# Mutations in a minibinder against a DUF3303 protein

The target is a DUF3303 domain-containing protein from Mycobacteriaceae.

Target sequence: MKYVVSMNFRLNGSASENEAAAKRMLDLYAKWSPPEGSTFHQFVGRLDGGGTFAVIETDNPSDLATTTAMFGPYVDYQIYPVQDINDTVRAAQQGVAYRESVS

Starting binder sequence: SLGLNSLELYQLVFILRLAAIYYKSQGWMTDELRDLIKELKEAVVKGESDEKLESIAEKIIRTMARINAEVAASQ

Folding the sequences together gives this model.
């Protein structure tokens, strides 16, 4: 299944506090390995420099939850389950068919 | 040169680790890029200087730019 993952750096402190937090984030990330079976279909940076978006495909969405738990003090994550737009159209058509089937 | 302050540099290093996953997923990982990402990871673990991290990051960016140009030319 595909997920849109928003990853935004937390900048809640002073300049020195944010720098120290980013350094700590790197130390944790240096020993981290990505979960097996994940595919990045897209990876883009925000125009304002505040973070990134990834389109990640995985059969193991609990791996995303584990990652957000590991790095959540440093990175604000939002995770949206998504599908290809043709599947969204198909779901909408099925919704219409259901409503028409009910008098 | 990058000219980044420490916060900007650490954020870039984080981003480059994720970008490597994206490059691998696309089939764009080269031996050179893989070796540079490993070098970056090891430099963080060893507590190398910001100047060393920036030097490795700059090489990664140049390598990714070459890969991007080769991919664009093949389309």

All structures and binding outcomes here are computed predictions that only experiments could confirm.

1. What does L18->Q in the binder's first helix do? Result: Predicted affinity is about unchanged, and the parent sequence, the best design so far, stays. Leucine touches target M7, Y29, F40 and F43, while glutamine keeps only Y29 and F43. A fully nonpolar side chain appears optional here.

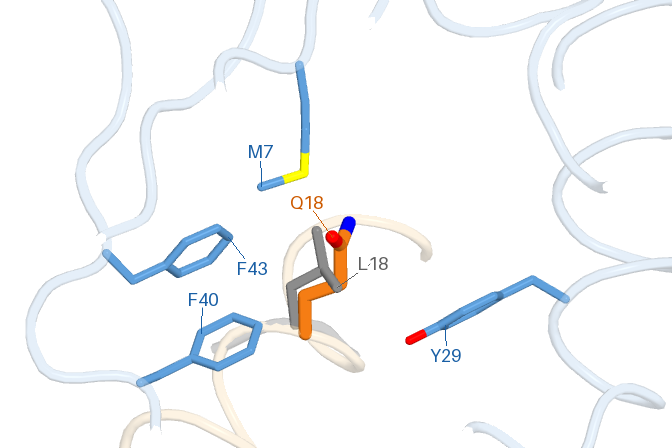
L18->Q with target M7, Y29, F40 and F43; the old side chain is gray, the new one orange and target residues blue. These views use one predicted model apiece and draw its polar contacts as dashes; the discussion ignores those that don't recur across predictions.

2. How does V13->K in the same helix fare? Result: Predicted affinity falls sharply, and the mutant is dropped. Valine rests against target L26, whereas the lysine mutant cannot be placed reliably on the target. A charge probably suits this hydrophobic contact poorly.

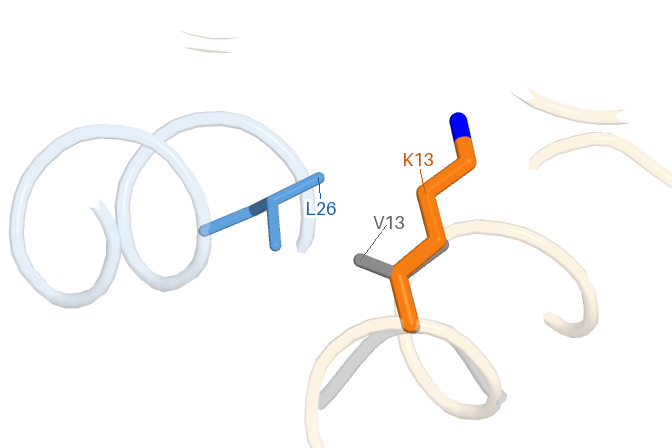
V13->K beside target L26.

3. What follows from pairing S6->R with Y10->E? Result: The mutant comes out far behind in the prediction. In the parent sequence, S6 meets target E19 and Y10 lies along target A22, K23 and L26; the mutant has no dependable bound model. Losing the aromatic ring may matter, but the two effects cannot be separated.

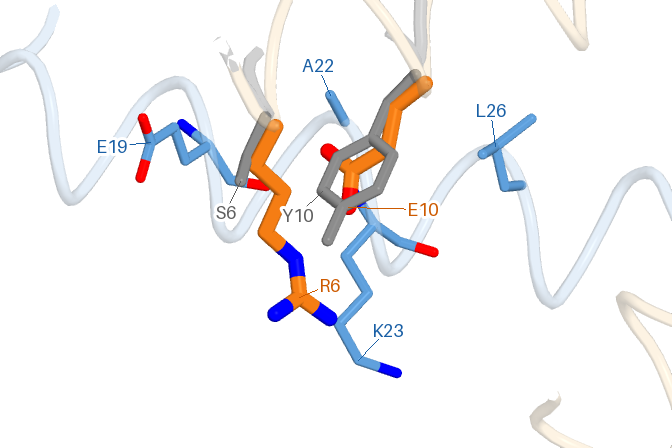
S6->R and Y10->E with target E19, A22, K23 and L26.

4. Does Q26->N make a difference? Result: The prediction stays level, and Q26 remains. Both amides hydrogen-bond to the backbone of target F40, so the shorter one apparently reaches far enough.

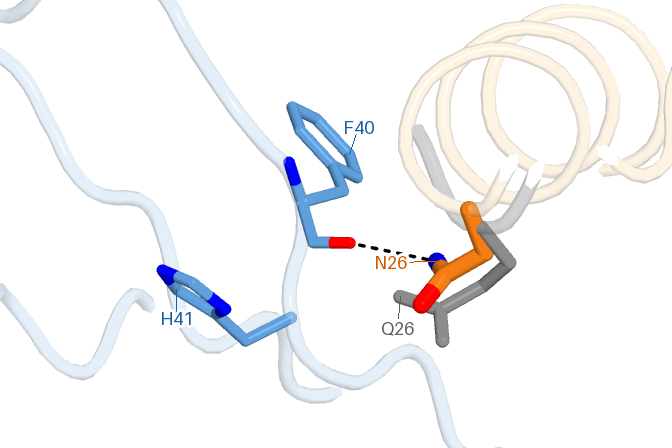
Q26->N near target F40 and H41.

5. What happens with Y22->I? Result: There is a large fall in predicted affinity. Tyrosine spans target strand residues F40, H41, Q42 and F43, and with isoleucine the binder's placement becomes uncertain. A short, beta-branched side chain may be unable to cover that stretch.

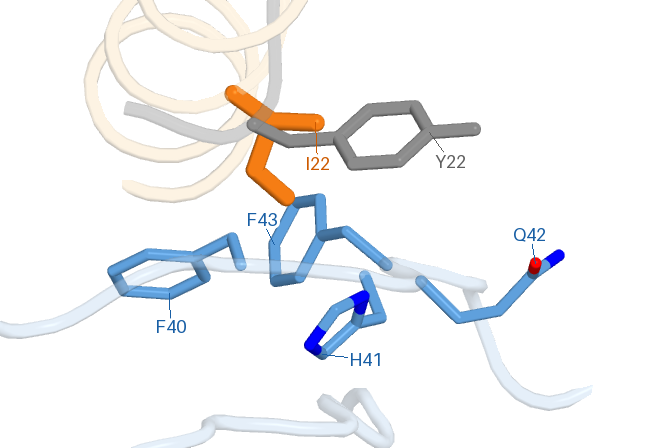
Y22->I with target F40, H41, Q42 and F43.

6. How does A19->M compare with the parent sequence? Result: The two roughly tie in the prediction, so A19 stays. Methionine touches target F43 just as alanine does, finding no new partner, while binder I15 loses target T52 and binder L18 loses target F40.

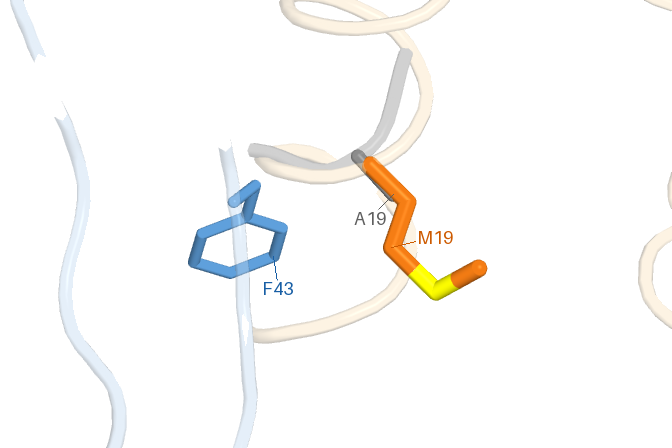
A19->M beside target F43.

7. What do Y10->T and Q11->M do together? Result: Predicted affinity falls, and neither is kept. Threonine retains target A22 and L26 but trades K23 for M25; methionine, like glutamine, meets target F9. The smaller residue at position 10 may cover the target helix less well, though either mutation could be responsible.

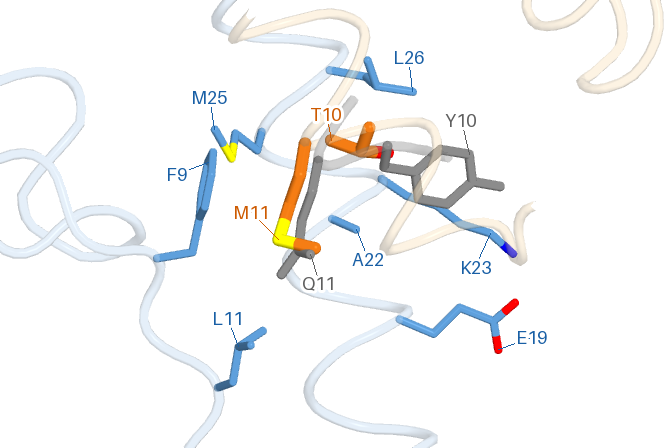
Y10->T and Q11->M with target F9, A22, K23, M25 and L26.

8. Where does R17->Q with Y22->M land? Result: It finishes about even in the prediction and is not adopted. Glutamine gives up arginine's hydrogen bonds to the backbone of target Y29 and W32 and only grazes the surface. Methionine keeps target F40, Q42 and F43, suggesting that a long, flexible chain can replace the ring where isoleucine cannot.

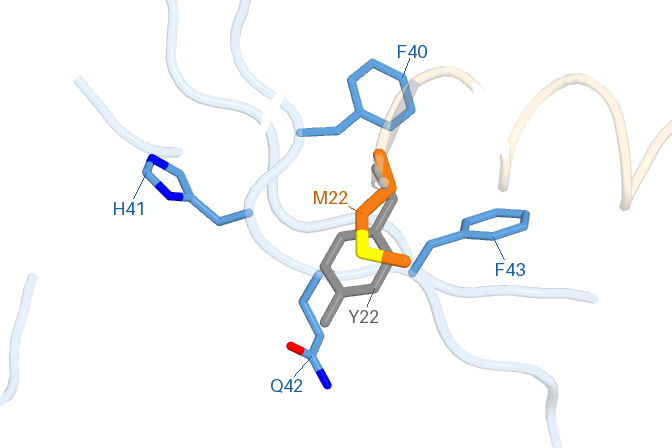
Y22->M with target F40, H41, Q42 and F43.

9. What is the effect of R17->L with L18->Q? Result: Predicted affinity rises, and this mutant becomes the parent sequence. L17 replaces arginine's hydrogen bonds with nonpolar contact against target Y29 and A30, while Q18 touches target Y29 and F43. Since L18->Q alone changes little, L17 is the likelier source of the gain, perhaps by sparing the cost of burying a charge, although the pair may cooperate.

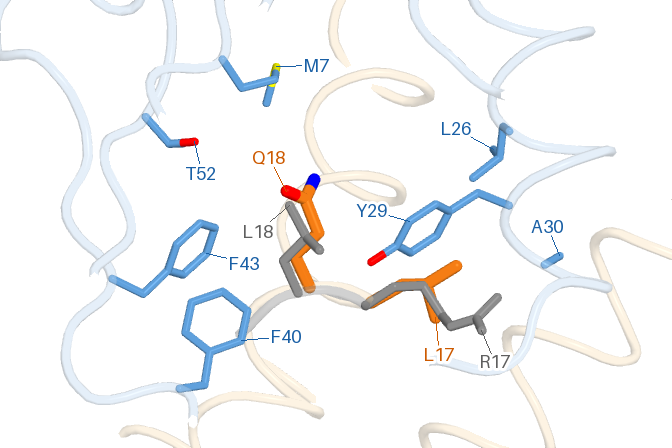
R17->L and L18->Q with target M7, Y29, A30, F40 and F43.

10. How does F14->M fare? Result: Predicted affinity holds steady, and F14 is retained. The ring contacts target M7, F9, M25 and Y29; methionine keeps F9 and M25 and exchanges the others for A22 and L26. One set of hydrophobic contacts seems to compensate for another.

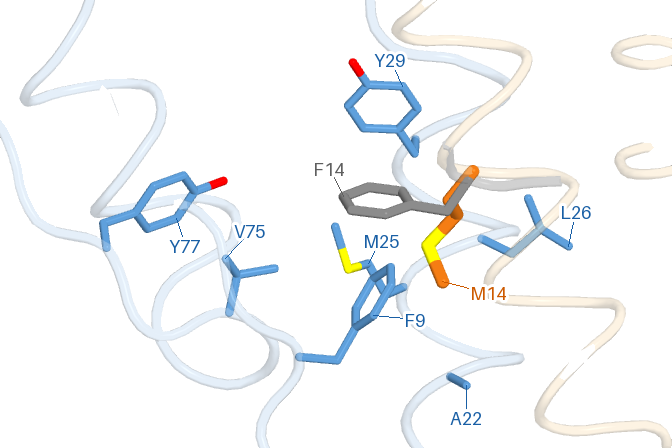
F14->M among target F9, A22, M25, L26 and Y29.

11. What comes of V13->I with the reversion Q18->L? Result: The prediction hardly moves, so neither is carried forward. Isoleucine meets target L26 as valine does, and L18 regains target M7. This again suggests that position 18 accepts either leucine or glutamine.

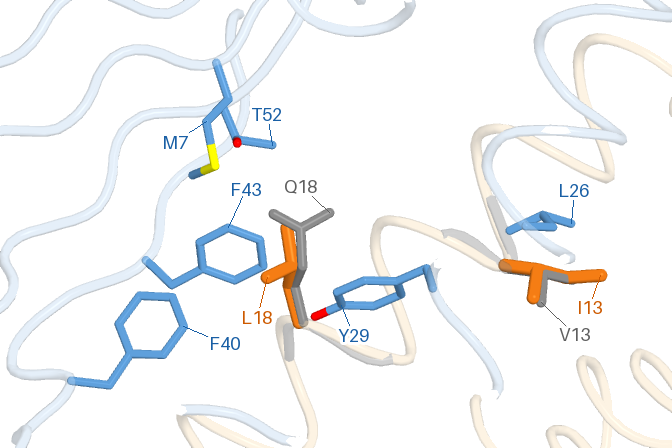
V13->I and Q18->L with target M7, L26, Y29 and F43.

12. What happens when L7->N joins K41->W, in the binder's second helix? Result: The pair comes out behind in the prediction and is discarded. Asparagine keeps leucine's contact with target N18. Lysine only brushes target A30 and W32, whereas tryptophan sits against A30 and hydrogen-bonds to its backbone. Elsewhere, binder Y10 loses target E19 and binder I21 loses target P34, but these mixed changes do not clearly explain the fall.

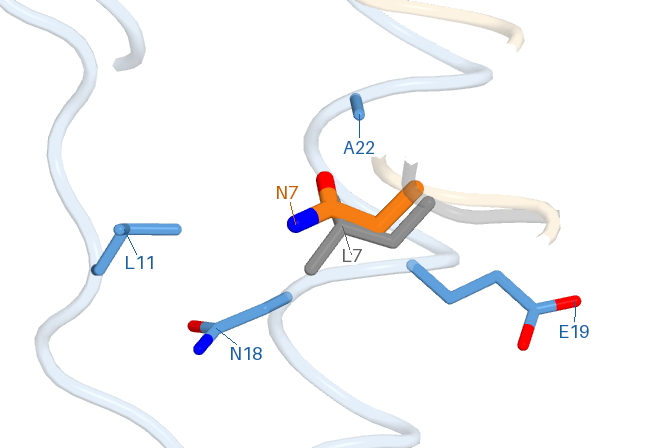
L7->N near target L11, N18, E19 and A22.

13. Does V13->L make a difference? Result: The mutant comes out ahead in the prediction and is the new parent sequence. Both side chains touch only target L26, so the contacts alone do not explain the gain. Leucine's greater helix propensity or different shape may help, which would fit the lack of gain in the mutant carrying beta-branched isoleucine.

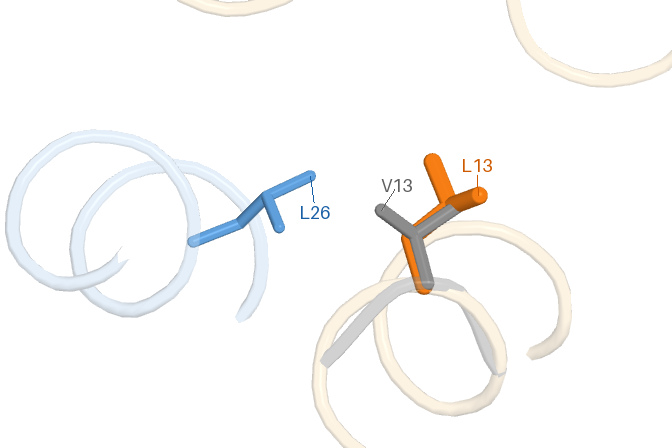
V13->L beside target L26.

14. What does S25->D do? Result: Predicted affinity is much the same, and S25 stays. Aspartate preserves the hydrogen bond to the backbone of target F40 and adds contact with target T39. This strand edge apparently tolerates a negative charge.

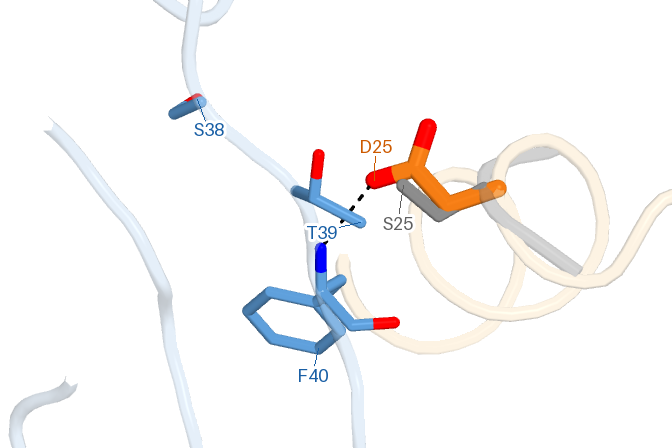
S25->D with target S38, T39 and F40.

15. Where does A19->G land? Result: It draws level in the prediction, leaving A19 in place. Without the methyl group, contact with target F43 nearly vanishes. Together with the methionine mutant, this suggests that position 19 contributes little.

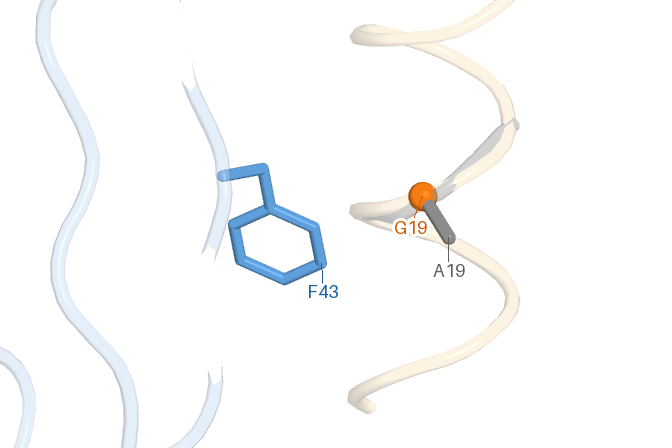
A19->G beside target F43.

16. How does I21->H compare with the parent sequence? Result: Predicted affinity rises, and H21 is carried forward. Isoleucine touches target P34 and F40, histidine only F40, while binder F14 gains target V75 and binder V45 gains target A30. The imidazole ring may pair well with target F40, or the binder may settle differently; the cause is uncertain.

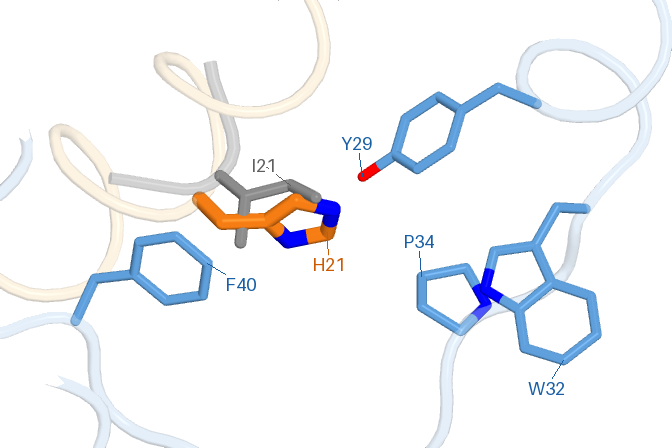
I21->H with target Y29, W32, P34 and F40.

17. What is the effect of Y10->W? Result: Predicted affinity falls, so Y10 remains. Both rings contact target E19, A22, K23 and L26, leaving the loss unexplained by contacts. The bulkier indole may fit this helix face less well.

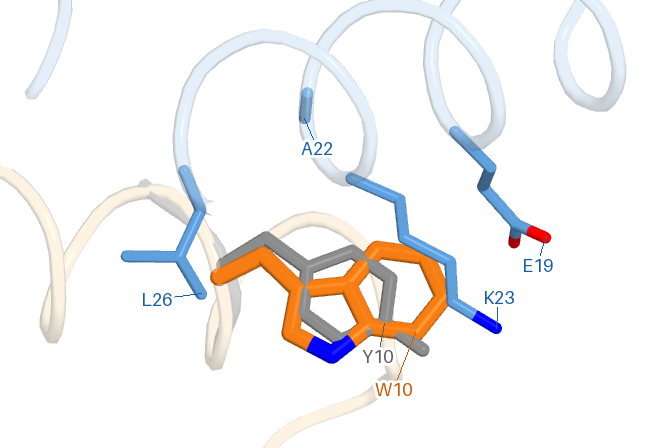
Y10->W with target E19, A22, K23 and L26.

18. What happens with L7->Q? Result: The prediction shows no real change, and L7 stays. Glutamine keeps target N18 and E19 and also reaches target L11. These mostly polar neighbors seem not to require a hydrophobic partner.

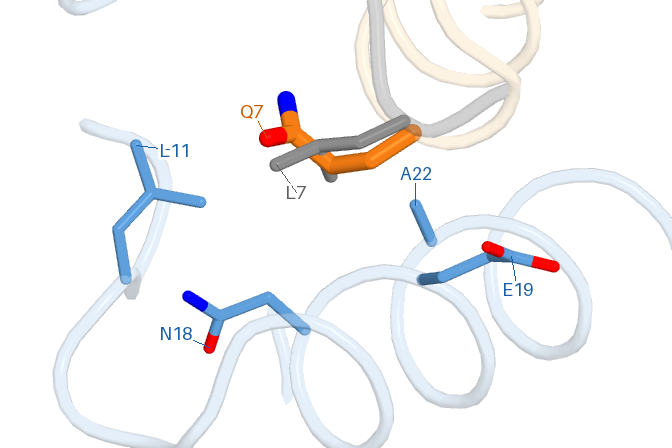
L7->Q near target L11, N18, E19 and A22.

The best design overall is mutant 16, which carries V13->L, R17->L, L18->Q and I21->H. It comes out far ahead of the starting binder in the prediction, with a confidently modelled interface.

Final binder sequence: SLGLNSLELYQLLFILLQAAHYYKSQGWMTDELRDLIKELKEAVVKGESDEKLESIAEKIIRTMARINAEVAASQ

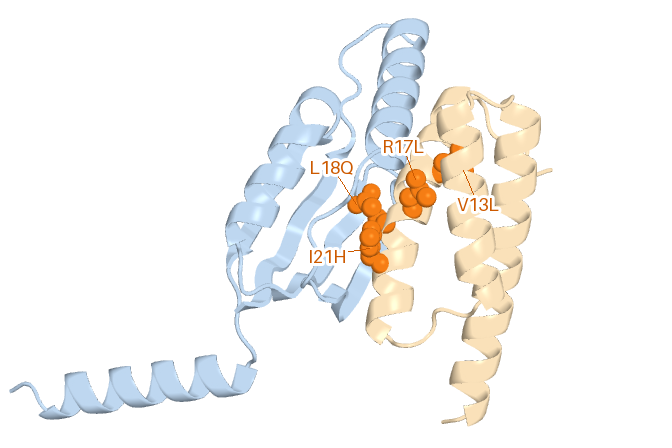
The final complex, with the target pale blue, the binder pale orange and side chains that differ from the start as orange spheres.

The predictions favor a binder whose first helix lays a largely nonpolar face across the target's helix and strands. Against the target helix, they prefer tyrosine at binder position 10, leucine at 13 beside target L26, and leucine at 17 beside target Y29. Binder position 14 sits among target F9, M25 and their hydrophobic neighbors, and accepts phenylalanine or methionine.

Along the target strand from F40 to F43, the predictions favor histidine at binder position 21 and a long side chain at 22, either tyrosine or possibly methionine. Polar residues at binder positions 25 and 26 hydrogen-bond to the backbone of target F40, while positions 7, 18 and 19 allow some variety.

The mutations to avoid, by these predictions, are V13->K, Y22->I and Y10->W. The pairs S6->R with Y10->E, Y10->T with Q11->M, and L7->N with K41->W are also disfavored, though no single member can be blamed.